Engineer: The target is a bacterial epoxyqueuosine reductase, QueH, an enzyme in the pathway that makes the modified tRNA nucleoside queuosine. The binder is a 64-residue minibinder. Here are the two starting sequences.

Target: MDFTLPQNYGLSTPRTKLDVPLGEKHPVLHCCCAPCSTAVLECMIYHGLKPILFFFNPNIHPAKEYEKRRDEWLHLAKLLDLEAVVGDYCVKDWFSCIKGLEDSPERGERCNECFFMRLKVTAEFALSRGIKVFTTTLATSRWKSKTQVDEAGYRAEQRVPGTVYWDTDWRKQGLVGRRYELVKEIGFYNQRYCGCTFSMRSALAQHKATNEEELLRSSLDKEN

Starting binder: DELSEIAKEHFEEAQELASKEGMYYLLITVSKEELEVYQEGLLNLSDEQIEFLRKAIEEAKKKQ

Co-folded model of the target and the binder:
Amino acid sequence: MDFTLPQNYGLSTPRTKLDVPLGEKHPVLHCCCAPCSTAVLECMIYHGLKPILFFFNPNIHPAKEYEKRRDEWLHLAKLLDLEAVVGDYCVKDWFSCIKGLEDSPERGERCNECFFMRLKVTAEFALSRGIKVFTTTLATSRWKSKTQVDEAGYRAEQRVPGTVYWDTDWRKQGLVGRRYELVKEIGFYNQRYCGCTFSMRSALAQHKATNEEELLRSSLDKEN
Amino acid sequence: DELSEIAKEHFEEAQELASKEGMYYLLITVSKEELEVYQEGLLNLSDEQIEFLRKAIEEAKKKQ
């Protein structure tokens, strides 16, 4: 991982108002990947927060893809001088968690249980550190339902008494646009699928359709 | 291509984990998924690979 951050990183954010539960200065931030985290972290830093970053994503397969996303995220945390904790890569537990839901459509019940597992472990980690407030980058992707992520967060909060799920919408107040700017400038690894085992069929189908479209355009260009 | 190779590695890892841990339900599920992906033309498999998957499913069903 060789990327650097823009020199002005953290000095401004389009989201100039941020209400932090309990006035917490060190919320736990569950991170699904580095690209999803960049604008959220910039916003937190601008507002004087020093989050503890938590990477817990046993849904990402194969192990080489998990390691690539983890290592990129660790490098981002190192550049920001933020504490980063990698949770266990408990693949067996993840498969048990979603047992019986393998045929669920994307954004269906499988994703509900996947988000719940990840956010429950995040809440437990926060509590183990004496921190009540936790939030997540999961809903920063337009591919994921904020409603489903929030419901999983509220479930996690209920299961781990003493924690508070911070349900702010990390896509609002210009953060989507800022993420695209940062991703373009930094040049993160190009993730080809959401990472989940049972999303692979959809990813392959989308990839095949894209290749056929590109091959057709290339053929037409040669005819000129 | 790169995504196809990632997919093959993914299926292999999941099958190996399931076999090693005695998770016969998972071995059946992932092996069936790989066959379906092949049948839909989304992944290329040799005849030998197809027969291996079918045998793995049947053996796992006996142990389940």

What does the site look like?

Analyst: It is a mostly helical surface with loops at its edges. The target offers nonpolar patches around Val91, Phe95, Met200 and Leu204, and positive charge at Lys64, Lys92 and Arg201. The binder's first two helices cover it. In the starting model, binder Leu3, Ile6, Ala7 and Leu17 pack on nonpolar parts, while Glu21, Glu33, Glu36 and Glu40 face the target's lysine and arginine side chains. Every structure and outcome we discuss is a model's computed expectation, not a measurement, and real binding may differ.

Engineer: Start with His10Ser, in the first helix. Should this mutant be considered a downgrade from the working design?

Analyst: Yes, a large downgrade, by prediction. His10 packs on the target's Pro62, Thr197 and Met200. With serine, the model settles on no dependable placement, so there are no new contacts to read. Serine is much smaller, which may leave that patch poorly filled. The starting design stays.

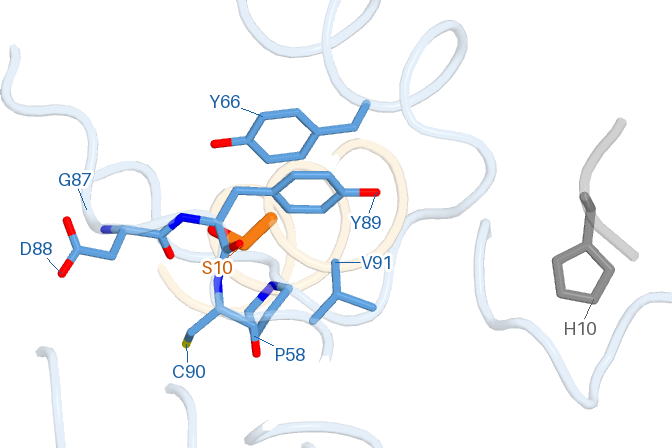
Close-up of His10Ser laid onto the earlier design's pose, with the old side chain gray, the new one orange, and target residues Pro58, Tyr66, Gly87, Asp88, Tyr89, Cys90 and Val91 blue. Dashes in these pictures mark polar contacts in a single prediction; only those that persist from model to model count as bonds in the text.

Engineer: What happens to binding if we go with Thr29Ile, in the second helix?

Analyst: It gets much weaker, according to the model. Thr29 packs on the target's Glu102 and Phe198, but the isoleucine mutant has no trustworthy pose. The old contacts don't explain this, since a nonpolar side chain could plausibly suit Phe198. The swap is dropped.

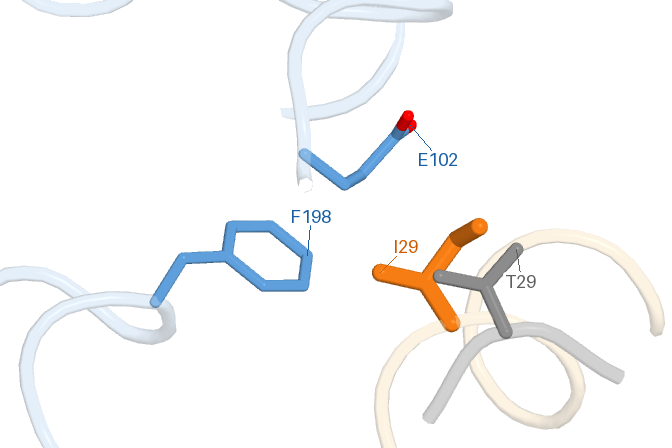
Close-up of Thr29Ile laid onto the earlier design's pose, with target residues Glu102 and Phe198.

Engineer: Is binding impaired by Asp1Glu, at the loop that begins the chain?

Analyst: Yes, it is predicted to be impaired, though less drastically than with the previous two. Asp1 only grazes the target's His207, and so does Glu1. The charge is the same and the contact looks unchanged, so the contacts offer no explanation. Asp1 stays.

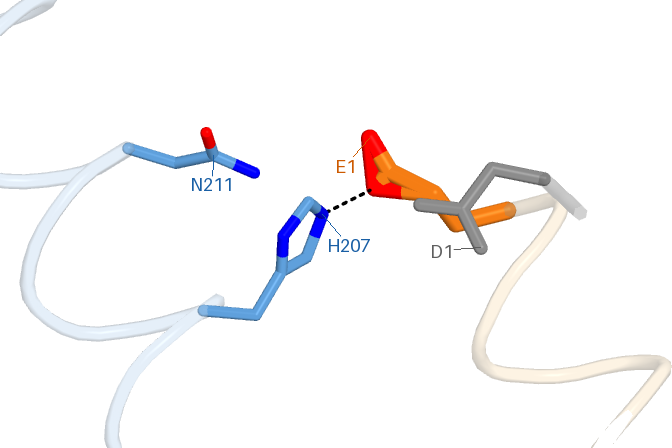
Close-up of Asp1Glu, with target residues His207 and Asn211.

Engineer: Estimate whether Leu17Gln, in the first helix, improves, impairs or maintains binding.

Analyst: It likely impairs it, and badly. Leu17 packs against the target's Val91 and Phe95. The glutamine mutant gives no reliable pose, perhaps because a polar side chain is a poor match for that nonpolar pair. Leucine is kept.

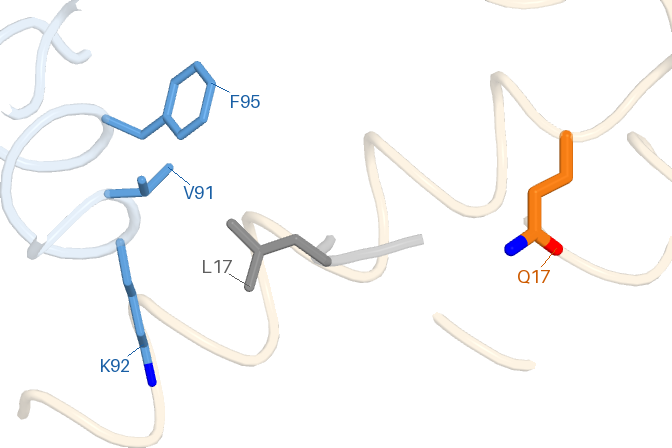
Close-up of Leu17Gln laid onto the earlier design's pose, with target residues Val91, Lys92 and Phe95.

Engineer: Evaluate Gln49Arg, in the third helix: better binder, worse binder, or equivalent?

Analyst: A better binder, by prediction, so it becomes the working design. Neither Gln49 nor Arg49 holds a steady contact with the target. Elsewhere, binder His10 gains a hydrogen bond to the backbone of the target's Thr197, while Glu40 loses its packing on Arg201. Those changes don't clearly account for the gain.

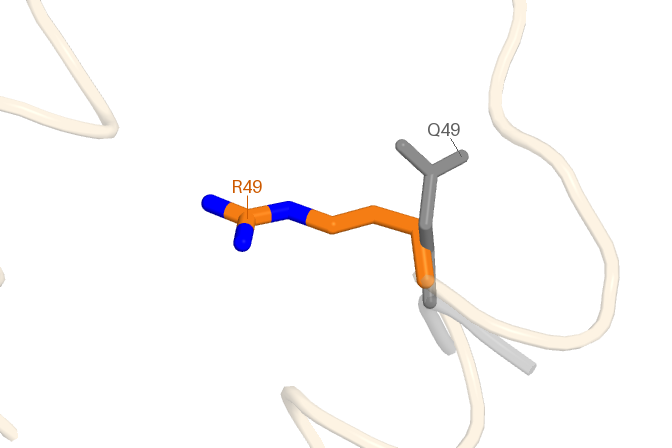
Close-up of Gln49Arg, where no target residue is close enough to be drawn.

Engineer: With Arg49 in place, how would you characterise the impact of Tyr25Glu, in the second helix, on the bound state?

Analyst: The bound state is strongly destabilised in the model. Tyr25 packs on the target's Lys99 and Glu102 and hydrogen-bonds to Glu102. Glu25 keeps only a marginal touch on Lys99, and binder Asp1 loses its packing on His207. Placing a negative side chain near the target's Glu102 probably causes repulsion. Tyr25 stays.

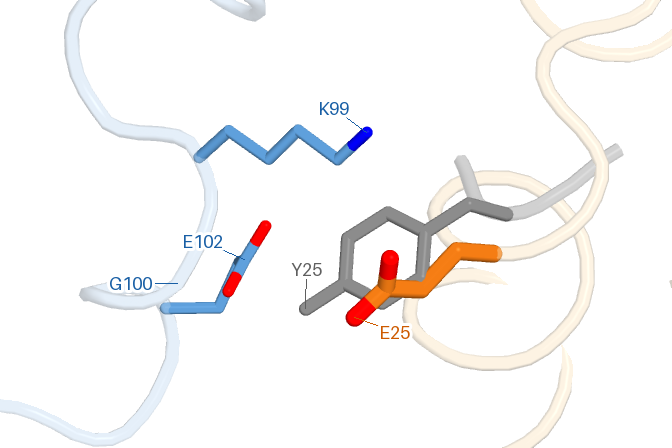
Close-up of Tyr25Glu, with target residues Lys99, Gly100 and Glu102.

Engineer: Should Glu21Asp, near the end of the first helix, be considered a downgrade from the working design?

Analyst: Yes, a large one, as predicted. Glu21 packs on the target's Lys92 and forms a salt bridge with it. Asp21 has the same charge, yet the model finds no convincing pose. The shorter side chain may not reach the lysine as well. Glu21 is retained.

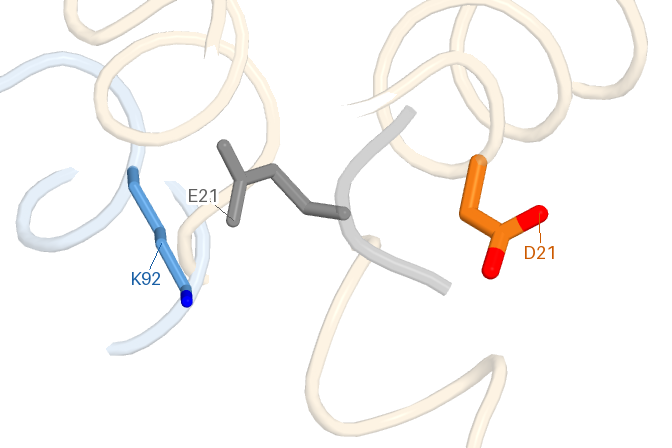
Close-up of Glu21Asp laid onto the earlier design's pose, with target residue Lys92.

Engineer: Back to position 17. What happens to binding if we go with Leu17Lys?

Analyst: It is expected to become much weaker. Leucine's packing on the target's Val91 and Phe95 is again replaced by an unresolved pose. A charged side chain probably suits this nonpolar spot poorly, in line with the glutamine result. Leu17 remains.

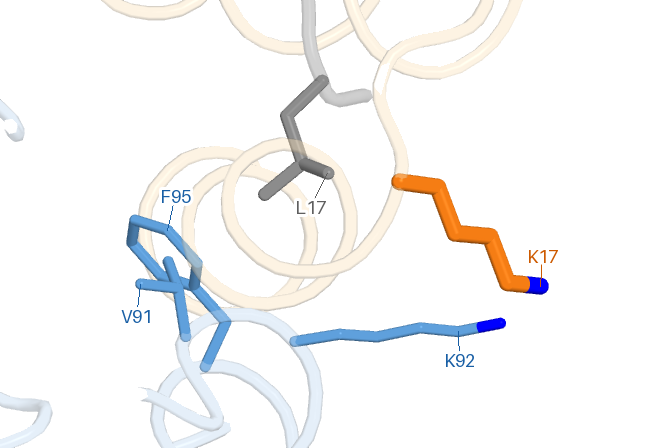
Close-up of Leu17Lys laid onto the earlier design's pose, with target residues Val91, Lys92 and Phe95.

Engineer: Is binding impaired by Leu3Pro, near the start of the first helix?

Analyst: Yes, severely, in the model's estimate. Leu3 packs on the target's Ala203, Leu204 and His207, and the proline mutant has no pose worth interpreting. Proline is smaller than leucine, so it may cover that patch less well. The working design is unchanged.

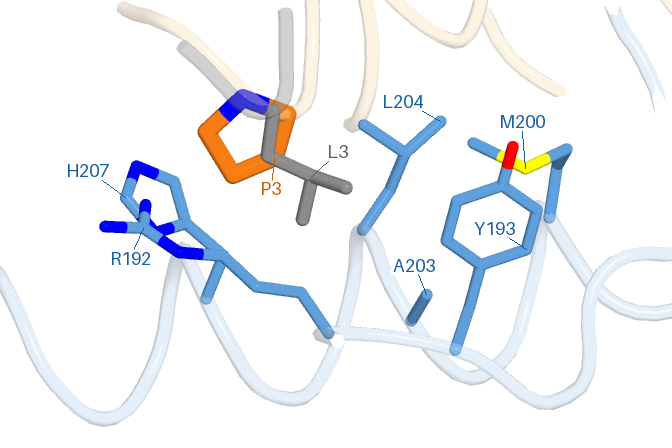
Close-up of Leu3Pro, with target residues Arg192, Tyr193, Met200, Ala203, Leu204 and His207.

Engineer: Now Thr29Ile again, this time alongside Arg49. Estimate whether it improves, impairs or maintains binding.

Analyst: It likely improves it, so Ile29 joins the working design. Ile29 packs on the target's Glu102 and Phe198, just as Thr29 did. Nearby, Tyr25 gives up its packing and hydrogen bond with Glu102. Better nonpolar contact with Phe198 might help, but that doesn't explain why the same swap failed in the starting design.

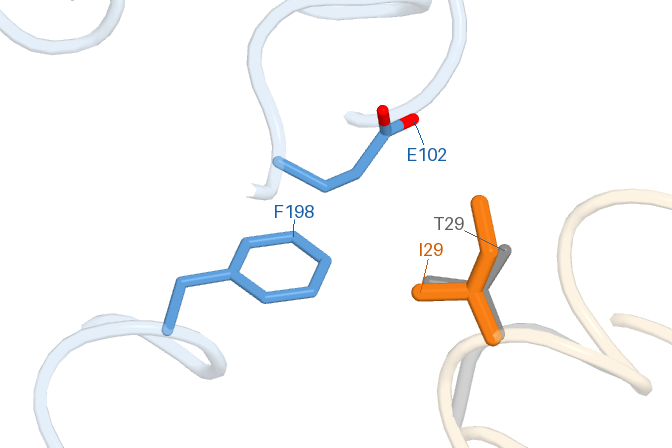
Close-up of Thr29Ile, with target residues Glu102 and Phe198.

Engineer: Evaluate His10Met: better binder, worse binder, or equivalent?

Analyst: A much worse binder, by prediction. His10 currently packs on the target's Thr197 and Met200, whereas Met10 comes without a dependable pose. Methionine lacks histidine's hydrogen-bonding ability, which may matter beside Thr197. His10 stays for now.

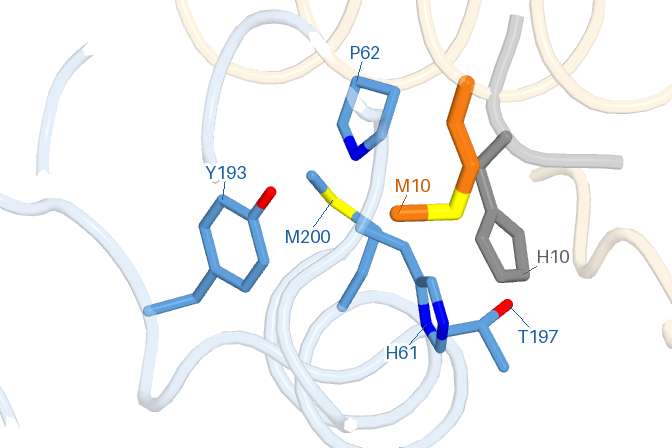
Close-up of His10Met, with target residues His61, Pro62, Tyr193, Thr197 and Met200.

Engineer: How would you characterise the impact of Glu13Ala, in the middle of the first helix, on the bound state?

Analyst: It is strongly destabilised, the model suggests. Glu13 packs on the target's Pro62, and its side chain hydrogen-bonds to the backbone of Ala63. Ala13 still touches Pro62 but cannot make that bond, a likely part of the cost. Binder Ile6 and Glu9 also lose contact with Pro62, and Glu9 loses Lys64. His10 gains a hydrogen bond to the backbone of His61, evidently not enough to compensate. Glu13 is kept.

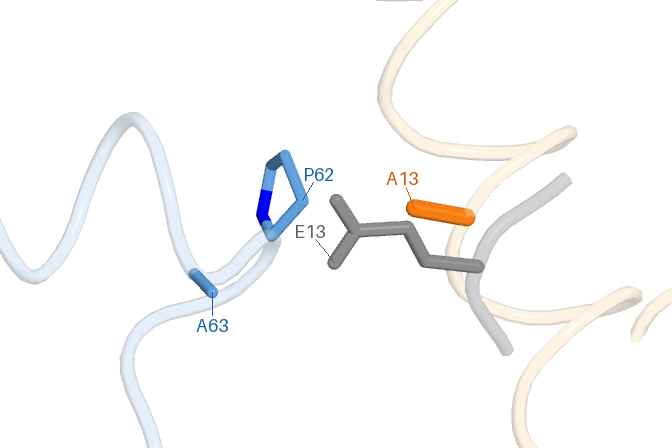
Close-up of Glu13Ala, with target residues Pro62 and Ala63.

Engineer: Should Ile6Lys, also in the first helix, be considered a downgrade from the working design?

Analyst: Yes, a large predicted downgrade. Ile6 packs on the target's Pro62 and Tyr193. Lys6 instead forms a salt bridge with Glu65 and a hydrogen bond to Tyr189, but sits close to Lys68, which has the same charge. Binder Glu2 also loses its salt bridge with Arg192. The new polar contacts apparently don't repay the lost nonpolar packing. Ile6 remains.

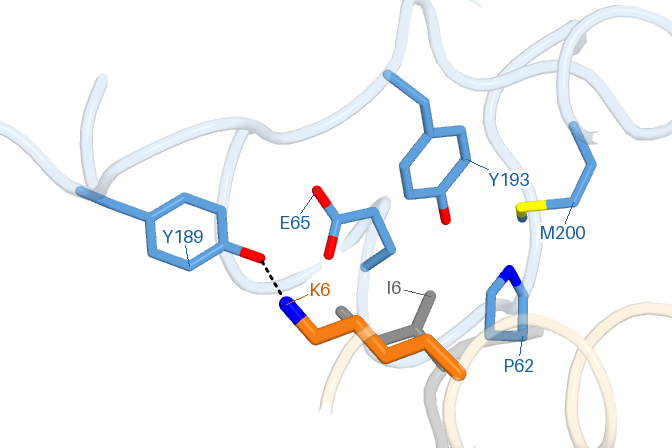
Close-up of Ile6Lys, with target residues Pro62, Glu65, Tyr189, Tyr193 and Met200.

Engineer: What happens to binding if we go with Ile29Lys?

Analyst: Nothing much; it is predicted to be roughly unchanged. Ile29's packing on Phe198 is lost, but Lys29 still packs on the target's Glu102 and gains a salt bridge with Asp103. Tyr25 also regains its contacts with Glu102. The new charge pairing may offset the lost nonpolar contact. With no gain, Ile29 is kept.

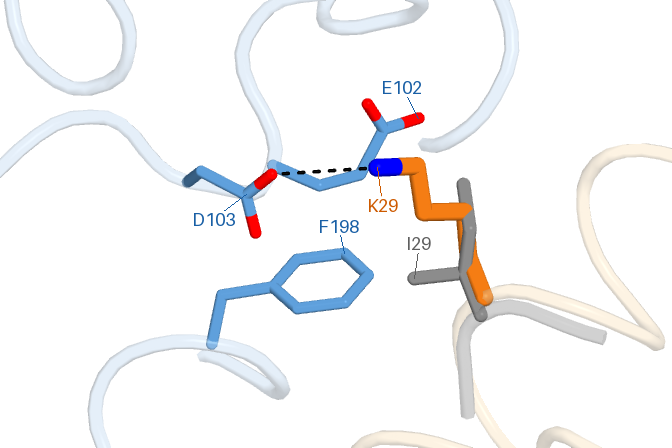
Close-up of Ile29Lys, with target residues Glu102, Asp103 and Phe198.

Engineer: Let's return to His10Ser, now with Arg49 and Ile29 present. Is binding impaired?

Analyst: Not at all; it is predicted to be greatly enhanced, and Ser10 enters the working design. Ser10 packs on the target's His61 and hydrogen-bonds to Thr197. Binder Phe11 now also packs on Thr197, and Ala14 on Phe95. The smaller side chain may let these neighbours sit closer. Against that, Glu9 loses packing on Lys64, and Glu33 lies near the like-charged Asp103. Why this swap failed in the starting design remains unexplained.

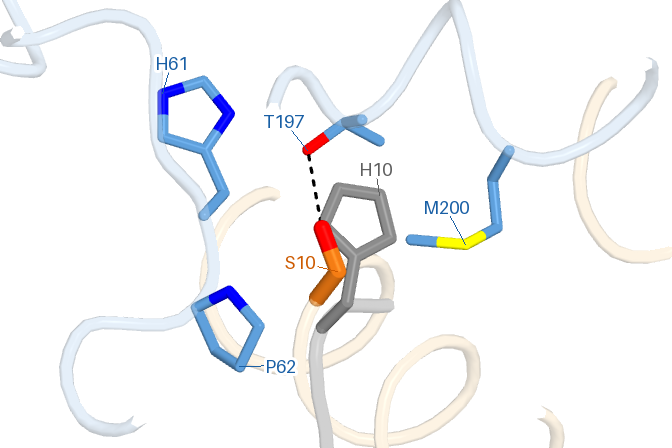
Close-up of His10Ser, with target residues His61, Pro62, Thr197 and Met200.

Engineer: Estimate whether Phe11Val, next door, improves, impairs or maintains binding.

Analyst: It likely impairs it, by a large margin. Phe11 packs on the target's Thr197 and Met200, while the valine mutant yields no confident placement. Valine is smaller and not aromatic, so it probably fills the space less well. Phe11 stays.

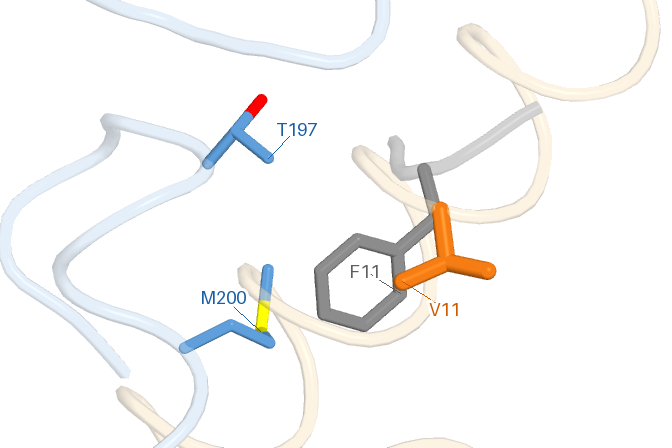
Close-up of Phe11Val laid onto the earlier design's pose, with target residues Thr197 and Met200.

Engineer: Evaluate Ser10Ile: better binder, worse binder, or equivalent?

Analyst: A far worse binder, as modelled. Ser10 packs on the target's His61 and hydrogen-bonds to Thr197. Isoleucine's side chain cannot form that bond, a plausible reason the pose is no longer reliable. Ser10 is retained.

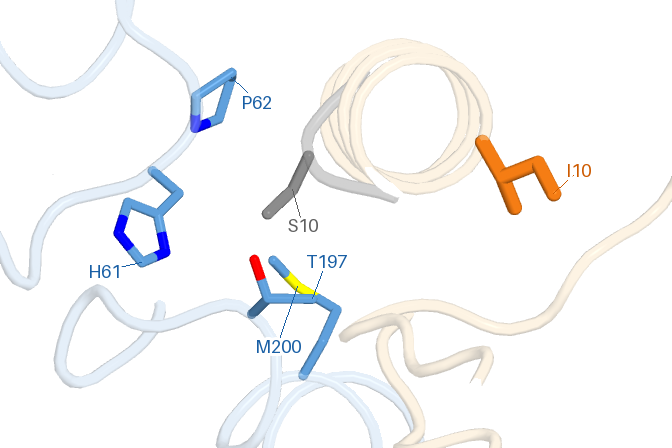
Close-up of Ser10Ile laid onto the earlier design's pose, with target residues His61, Pro62, Thr197 and Met200.

Engineer: How would you characterise the impact of Glu9His, in the first helix, on the bound state?

Analyst: Essentially unaltered, by prediction. Both side chains pack on the target's Pro62, but His9 loses Glu9's salt bridge with Lys64. That bridge may therefore contribute little overall. Glu9 stays, as the swap brings no gain.

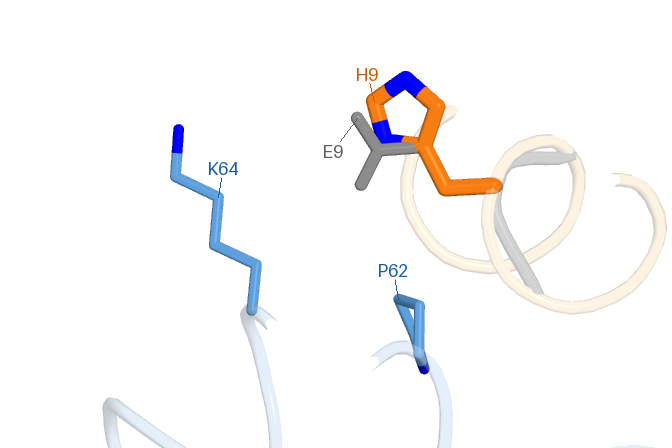
Close-up of Glu9His, with target residues Pro62 and Lys64.

Engineer: So which design finishes best?

Analyst: The one carrying Gln49Arg + Thr29Ile + His10Ser, predicted to be far better than the starting binder.

Final binder: DELSEIAKESFEEAQELASKEGMYYLLIIVSKEELEVYQEGLLNLSDERIEFLRKAIEEAKKKQ

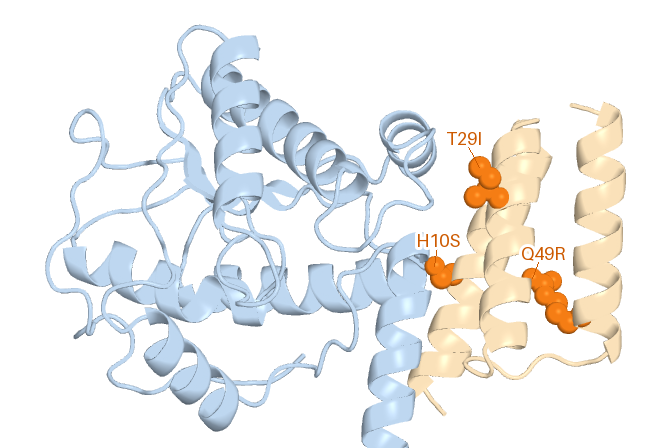
The whole final complex, with the target pale blue, the binder pale orange, and the side chains that differ from the start shown as orange spheres.

Engineer: What does this target want from a binder?

Analyst: The predictions favor a nonpolar face on the first helix. Leu3, Ile6, Phe11 and Leu17 meet the target's nonpolar patches, and every replacement tried there is predicted to cost a lot. Avoid polar or charged side chains at 6 and 17, and smaller ones at 3 and 11.

Around that face, specific polar contacts matter. Keep Glu13 for the backbone of Ala63, and full-length Glu21 for Lys92. Keep Tyr25 near Lys99, and avoid a negative charge there, close to Glu102. Glu33, Glu36 and Glu40 pair with Arg201, which makes chemical sense, but no swap tests them.

Other positions need more caution. Ser10 is favored in the final context, where isoleucine fails, yet serine itself fails in the starting design. Ile29 likewise helps only once Arg49 is present, and lysine does about as well there. Position 9 tolerates histidine. Arg49 helps without touching the target, and Asp1 is preferred to glutamate, both for reasons the contacts don't show. A swap's value can depend on its background, so a failed one may deserve another look after the design changes.